# Reading a minibinder's interface, mutation by mutation

The target is a Nocardioidaceae transcriptional regulator with an XRE-family helix-turn-helix domain.

Target sequence: MSRTDNAKTLAKAMGVRLRRRRKELGLSLSEVGRRSDVSPSYLTAVEAGTSTASLQVLARIAHALELTLGDFIAEQTVASVKAGRLDPKPGTHLVSSDTLQLKVAFANAEPDETGTCPLDVAGSSVVIVVRSGHLTVDVDDQTWQLEEGDSLHAQQPRQIRWRSGSSPSAFIWASAPPSIG

Starting design: GLTADEAYERYDRAQSALVRGKAAAEESGADPAVVEFYQRQIDRIDASFYQILVTYYSREEIDELARRIQQ

Modelled complex:
């Protein structure tokens, strides 16, 4: 599914949400148009999902419908699916979409290679999973030896350094910002 | 990193340029496919920006931005 298809899906979802909220409040298209300074014909098109509204227009419509923009946008975020494949080439390759808060990377290291965490560790939790080989990992001032199948979770590390063993190693990085209560 | 206002300014500049491009194509009588191309890019940049907002900014930052841009 292309990015264009995702935008059309979002426009439809937003339109359904706008119409549902308008009906909940018992408002006509004309009344919402008056409140938001948006023509009723344009509002009809937005509800039908034939295009997205600009953020400025969406903010006005949300206000007219007694919604906050943040709640409205977060609720209308559409799930997407993207299948992928681990890259067998040396180096580090992003697995997750670059727009997700959860970042996942796959690394193939040559023997005796060194490096750092390929993901931003500031204020994040980081997990390392060793798929194959051996990995020595320094988290701040502590050293860990990881074998195939081992994992390590670091809560908000300041620095992570790693080195592979005498054979090729493959390992997965994941990071996410801390939970917000 | 960028504040929500700084991110919005970048988005708004690009989005407005696409809207102007669409309007110019319509006024010049361009092939409907050209007008549709502009509309697809507008939809794409709007949807991408919505995801940026929910990914990188707090609800409060988004709502404060919304109040300012309603002016």
């Amino acid at each position: 599914m292309s990015r264009t298809d995702n935008a059309k899906t979002l426009a439809k979802a937003m339109g359904v949400r706008l119409r549902r909220r308008r009906k909940e409040l018992g408002l006509s298209l004309s009344e919402v148009g008056r409140r938001s300074d948006v023509s009723p014909s344009y509002l009809t098109a937005v509800e039908a999902g034939t295009s997205t509204a600009s953020l400025q227009v969406l903010a006005r419509i949300a206000h007219a419908l007694e919604l906050t923009l943040g709640d409205f946008i977060a609720e209308q975020t559409v799930a997407s699916v993207k299948a992928g494949r681990l890259d067998p080439k040396p180096g580090t390759h992003l697995v997750s979409s670059d727009t997700l808060q959860l970042k996942v990377a796959f690394a193939n290291a040559e023997p005796d290679e060194t490096g750092t965490c390929p993901l931003d560790v500031a204020g994040s939790s980081v997990v390392i999973v060793v798929r194959s080989g051996h990995l020595t990992v320094d988290v701040d001032d502590q050293t860990w030896q990881l074998e195939e199948g081992d994992s390590l979770h670091a809560q908000q590390p300041r620095q992570i350094r790693w080195r592979s063993g005498s054979s090729p190693s493959a390992f997965i990085w994941a990071s996410a910002p801390p939970s917000i209560g | 990193g960028l504040t929500a206002d700084e991110a919005y300014e970048r988005y708004d500049r690009a989005q407005s340029a696409l809207v102007r491009g669409k309007a110019a194509a319509e006024e010049s009588g361009a092939d409907p496919a050209v007008v549709e191309f502009y509309q697809r890019q507008i939809d794409r940049i709007d949807a991408s920006f919505y995801q940026i907002l929910v990914t990188y900014y707090s609800r409060e930052e988004i709502d404060e931005l919304a109040r300012r841009i309603q002016q």

Every structure and binding verdict here comes from computation, not measurement.

The 71-residue binder has three helices. Helix 1 rests Y8 and Y11 on target L55. Helix 2 hydrogen-bonds to target T52 through D43 and D46, and sets Y50 among hydrophobic side chains. Helix 3 runs past target L69 and G70, its R59 forming a salt bridge with target D71.

Mutations are always in the binder, and each variant is compared with the parent, the best design so far.

## 1. Y50->I + I69->Q

Binder Y50 packs against target L10, M14, L55, L58 and I73 and hydrogen-bonds to the A53 backbone. Binder I69, on helix 3, touches target L55 and Q56. Does this variant bind more tightly or more loosely?

Prediction: Neither; affinity about matches the parent's.

I50 keeps the leucine and isoleucine contacts, Q69 finds no steady partner, and the pose shifts. Binder Y8 gains a hydrogen bond to target Q56, perhaps offsetting those lost at target T52. The parent stays.

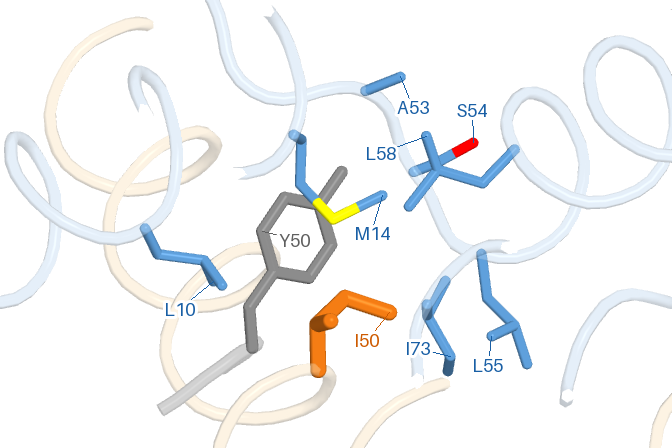
Y50->I near target L10, M14, L55, L58 and I73, with the old side chain gray, the new one orange and target residues blue. In every panel, a dashed line is a polar contact in that particular model; the description keeps to bonds found in a majority of the models.

## 2. Y11->L + R44->H

Binder Y11 packs on target L55 and hydrogen-bonds to its backbone, while R44, on helix 2, grazes target T4. In which direction does this pair push binding?

Prediction: Steeply downward.

No reliable bound arrangement emerges. Leucine lacks tyrosine's hydrogen-bonding hydroxyl, a plausible cause, though H44 may contribute.

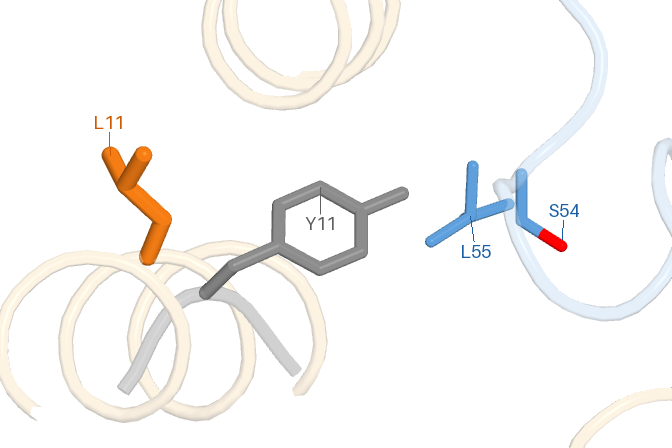
Y11->L beside target S54 and L55, with the variant laid onto the parent's pose.

## 3. L53->W

Binder L53, on helix 2, leans against target L55. Is the tryptophan variant a stronger binder?

Prediction: No, it is far weaker.

The model cannot place it with confidence. Tryptophan is hydrophobic too, but its large, rigid rings probably do not fit the space leucine fills.

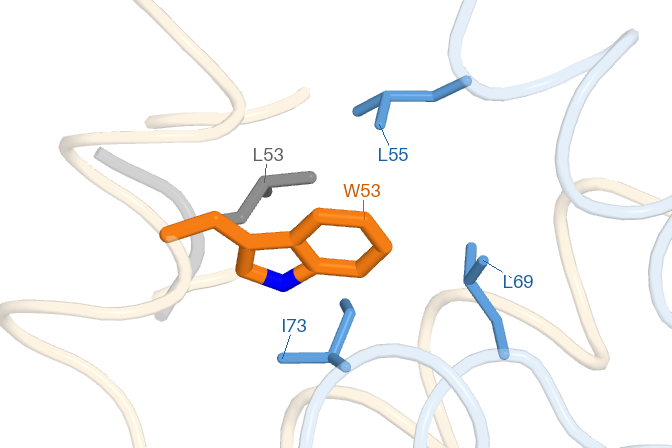
L53->W with target L55, L69 and I73.

## 4. A47->K + A66->V

Binder A47, on helix 2, touches target A7, and A66, on helix 3, touches target L69. Could these mutations cost the binder some grip?

Prediction: Yes, the grip loosens greatly.

The docking becomes uncertain. Lysine may bring charge into a nonpolar patch, or branched valine may crowd its neighbours; the pair cannot tell us which.

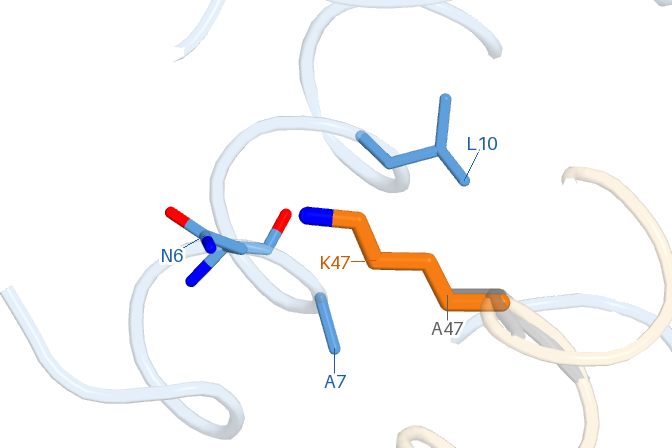
A47->K near target N6, A7 and L10, with the variant superimposed on the parent's pose.

## 5. A47->I

Binder A47 offers target A7 only a methyl group. Should isoleucine here count as a gain-of-binding mutation?

Prediction: Yes, it gains binding.

I47 keeps target A7 and also reaches L10 and T52, suggesting that alanine leaves room for more nonpolar bulk. This variant becomes the parent.

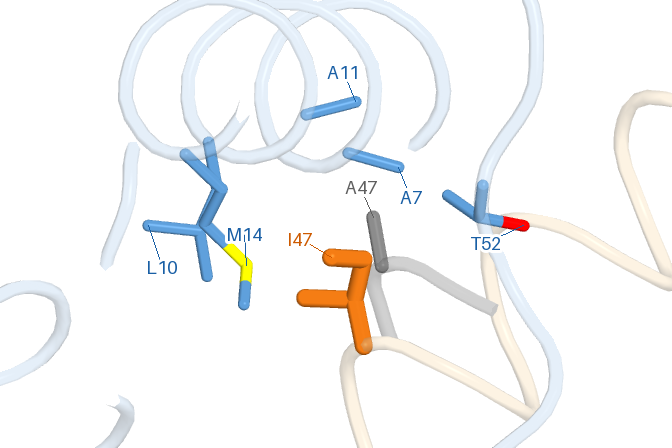
A47->I among target A7, L10, A11, M14 and T52.

## 6. R44->I + I62->E

In this parent, binder R44 hydrogen-bonds to target T4, and I62, on helix 3, packs against target L69 and G70. Does changing both affect binding?

Prediction: It seems to: binding weakens sharply.

No dependable pose is found. Burying glutamate's charge against a leucine is the likelier problem, although isoleucine also gives up arginine's hydrogen bond.

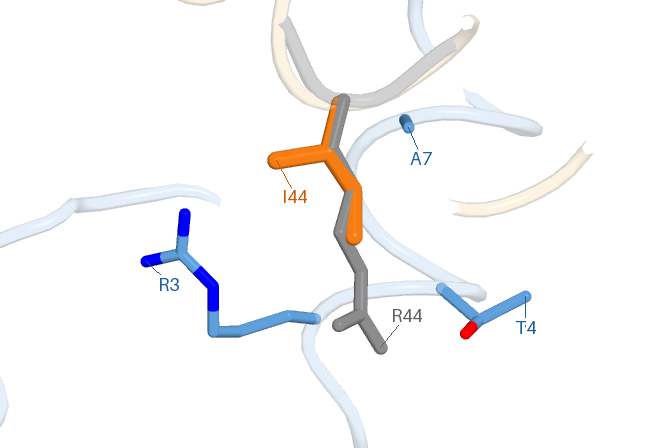
R44->I near target R3, T4 and A7, with the variant overlaid on the parent's pose.

## 7. Q15->E + I62->L

Binder Q15, on helix 1, only brushes target S54, while I62 sits on target L69 and G70. Is this variant tighter or looser than the parent?

Prediction: Much looser.

Its placement is unresolved. Leucine preserves the hydrophobicity at binder position 62, so either the exact shape matters there or the new charge at 15 is unwelcome.

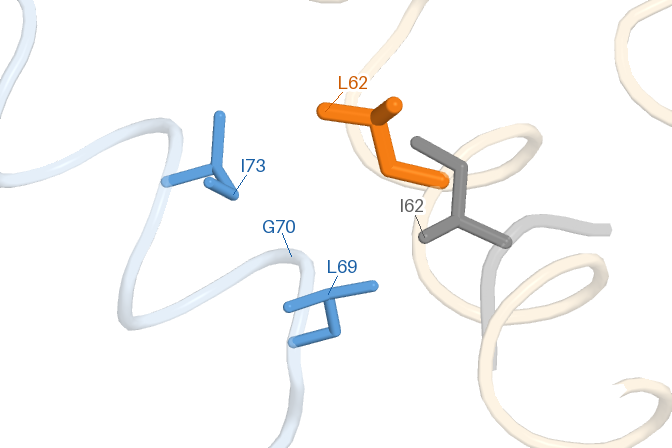
I62->L beside target L69, G70 and I73.

## 8. A66->S

Binder A66 lies against target L69. Which way does serine move binding?

Prediction: Downward.

S66 still touches that leucine, but its hydroxyl probably suits a nonpolar neighbour poorly. Together with the valine variant, this hints that the position prefers something both small and nonpolar.

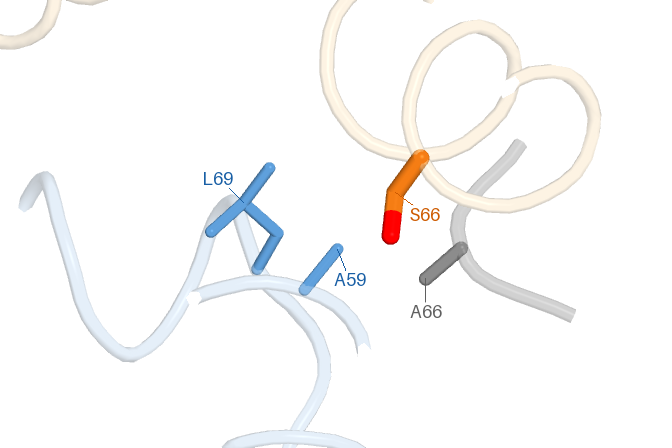
A66->S with target A59 and L69.

## 9. D43->N + D63->N

Binder D43 packs on and hydrogen-bonds to target T52, and D63, on helix 3, bonds to the target G70 backbone. Do two neutral amides make a stronger binder?

Prediction: Yes, stronger.

N43 keeps the T52 contacts, packs on target S51 and adds hydrogen bonds to the target backbone at T50 and T52. N63 keeps its predecessor's bond. Unlike aspartate, asparagine can donate to backbone carbonyls, which may explain the gain, though neither mutation is tested alone. Both are carried forward.

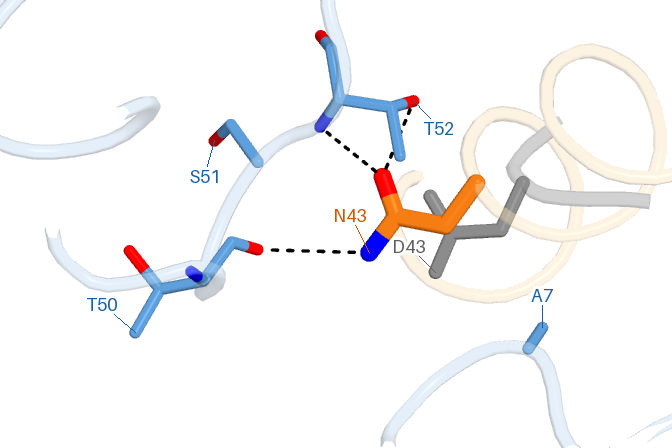
D43->N near target A7, T50, S51 and T52.

## 10. R44->Q + L53->A

Binder R44 now just skims target A7, while L53 packs against target L55 and I73. Might this pair loosen the hold?

Prediction: Yes, it loosens.

Q44 makes only glancing contacts with target R3, T4 and A7, and binder A53 has no steady partner. Lost hydrophobic packing at binder position 53 is the likely cost.

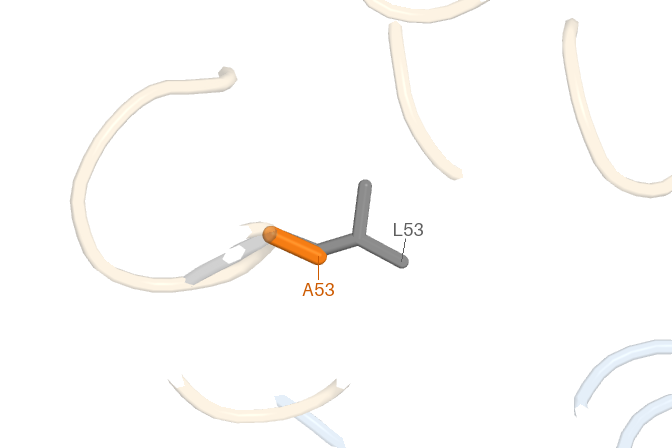
L53->A, with the parent laid onto the new pose and no target residue close enough to draw.

## 11. N43->D + L53->V

Binder N43 engages the target's T50–T52 loop, and L53 contacts target L55 and I73. Is this a gain-of-binding variant?

Prediction: No, it loses a great deal of binding.

D43 and V53 scarcely reach their partners. Binder D46 also lets go of target T52, and binder Y11 stops packing on target L55. Losing the amide and shortening the leucine may together unsettle the wider interface.

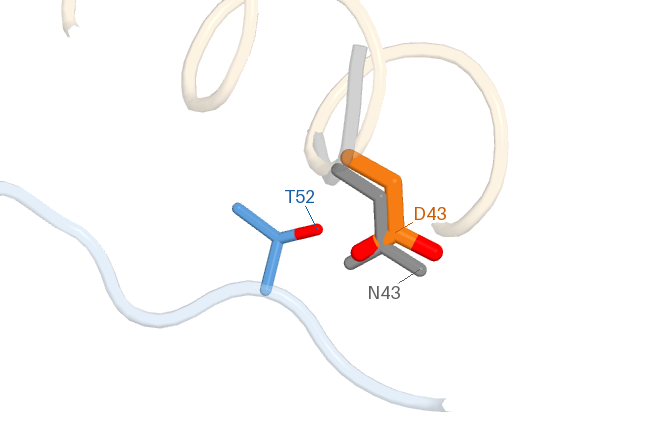
N43->D beside target T52, with the parent superimposed on the new pose.

## 12. R44->V + V54->K

Binder R44 lightly touches target A7, and V54, on helix 2, packs against target I73 and A74. Do these mutations alter binding?

Prediction: They seem to: binding improves.

V44 packs on target A7, while K54 lies along target Q76 and hydrogen-bonds to its backbone. A compact nonpolar group plausibly suits the alanine, and lysine has the length to reach the loop. The credit cannot be divided, and both enter the parent.

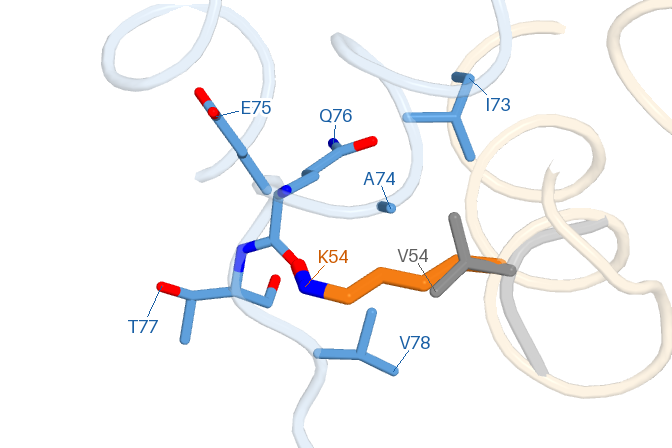
V54->K along target I73 to V78, with the parent overlaid on the new pose.

## 13. Q15->N + Y50->Q

Binder Q15 grazes target S54. Binder Y50 packs against target M14, L55, L58 and I73 and bonds to the A53 backbone. Is the variant tighter or looser?

Prediction: Looser.

N15 remains marginal, and Q50 retains only target L58 and I73. Since the earlier isoleucine variant roughly matches its parent, hydrophobic filling may matter more here than the tyrosine's hydrogen bond.

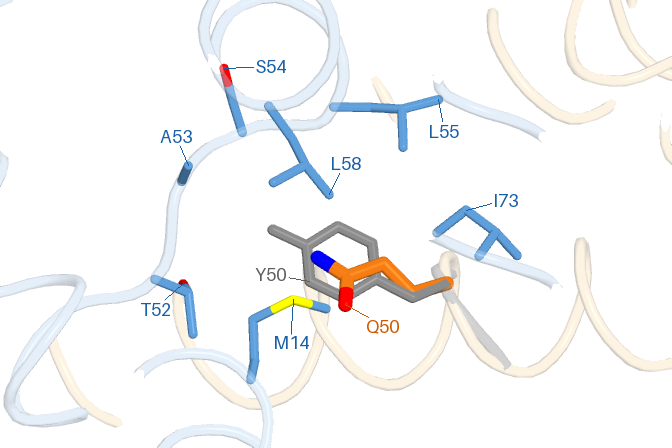
Y50->Q among target M14, A53, L55, L58 and I73.

## 14. Q51->Y + K54->I

On helix 2, binder Q51 touches target L10, and K54 engages target Q76. Where do these more hydrophobic residues take binding?

Prediction: Far downward.

Y51 still touches target L10, while I54 trades the Q76 contacts for packing on target I73. Binder N43 also loses its bond to target T50. The missing hydrogen bonds may contribute, as may tyrosine's bulk.

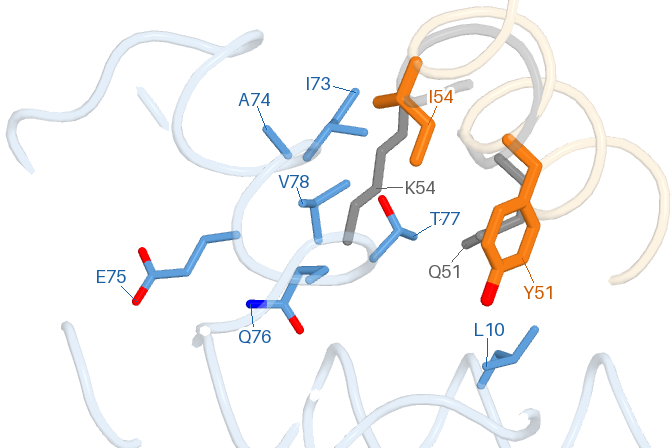
Q51->Y + K54->I near target L10 and I73 to V78.

## 15. F49->L

Binder F49, on helix 2, packs against target L55. Does leucine give a stronger binder?

Prediction: No, a much weaker one.

L49 hardly reaches target L55, and binder Y11 loses both its packing and its hydrogen bond there. The phenyl ring probably supports that whole cluster.

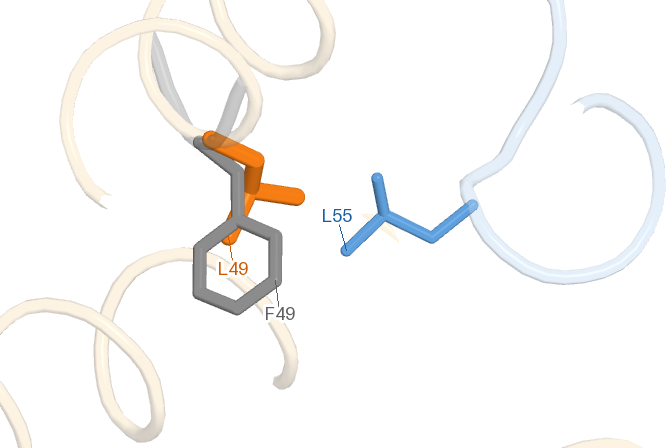
F49->L beside target L55.

## What this target wants

The best design comes from variant 12 and carries D43->N + R44->V + A47->I + V54->K + D63->N. Its modelled interface is confident, and it is predicted to bind far better than the start.

Final design: GLTADEAYERYDRAQSALVRGKAAAEESGADPAVVEFYQRQINVIDISFYQILKTYYSREEINELARRIQQ

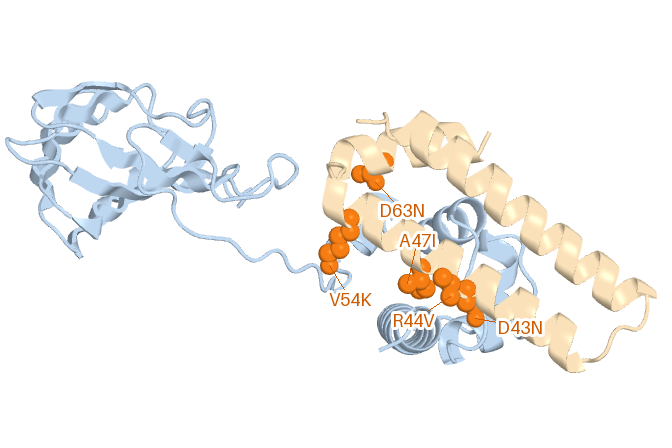
The final complex, with the target pale blue, the binder pale orange and the side chains that differ from the start as orange spheres.

The predictions favor a closely fitted hydrophobic centre. Around target L55, keep binder Y11, F49 and L53, with a large hydrophobic residue at 50. Facing target A7 and L10, isoleucine at binder position 47 is the one gain shown by a lone mutation. Against target L69, keep binder I62 and the small, nonpolar A66.

At the edges, they favor polar groups that reach the target's backbone: binder N43 at T50 and T52, K54 at Q76, and N63 at G70. These, like V44, have support only as members of pairs.

They argue against tryptophan at binder position 53, leucine at 49 and serine at 66. Less certainly, avoid shortening binder L53, putting a polar residue at 50, or placing charge at 47 or 62.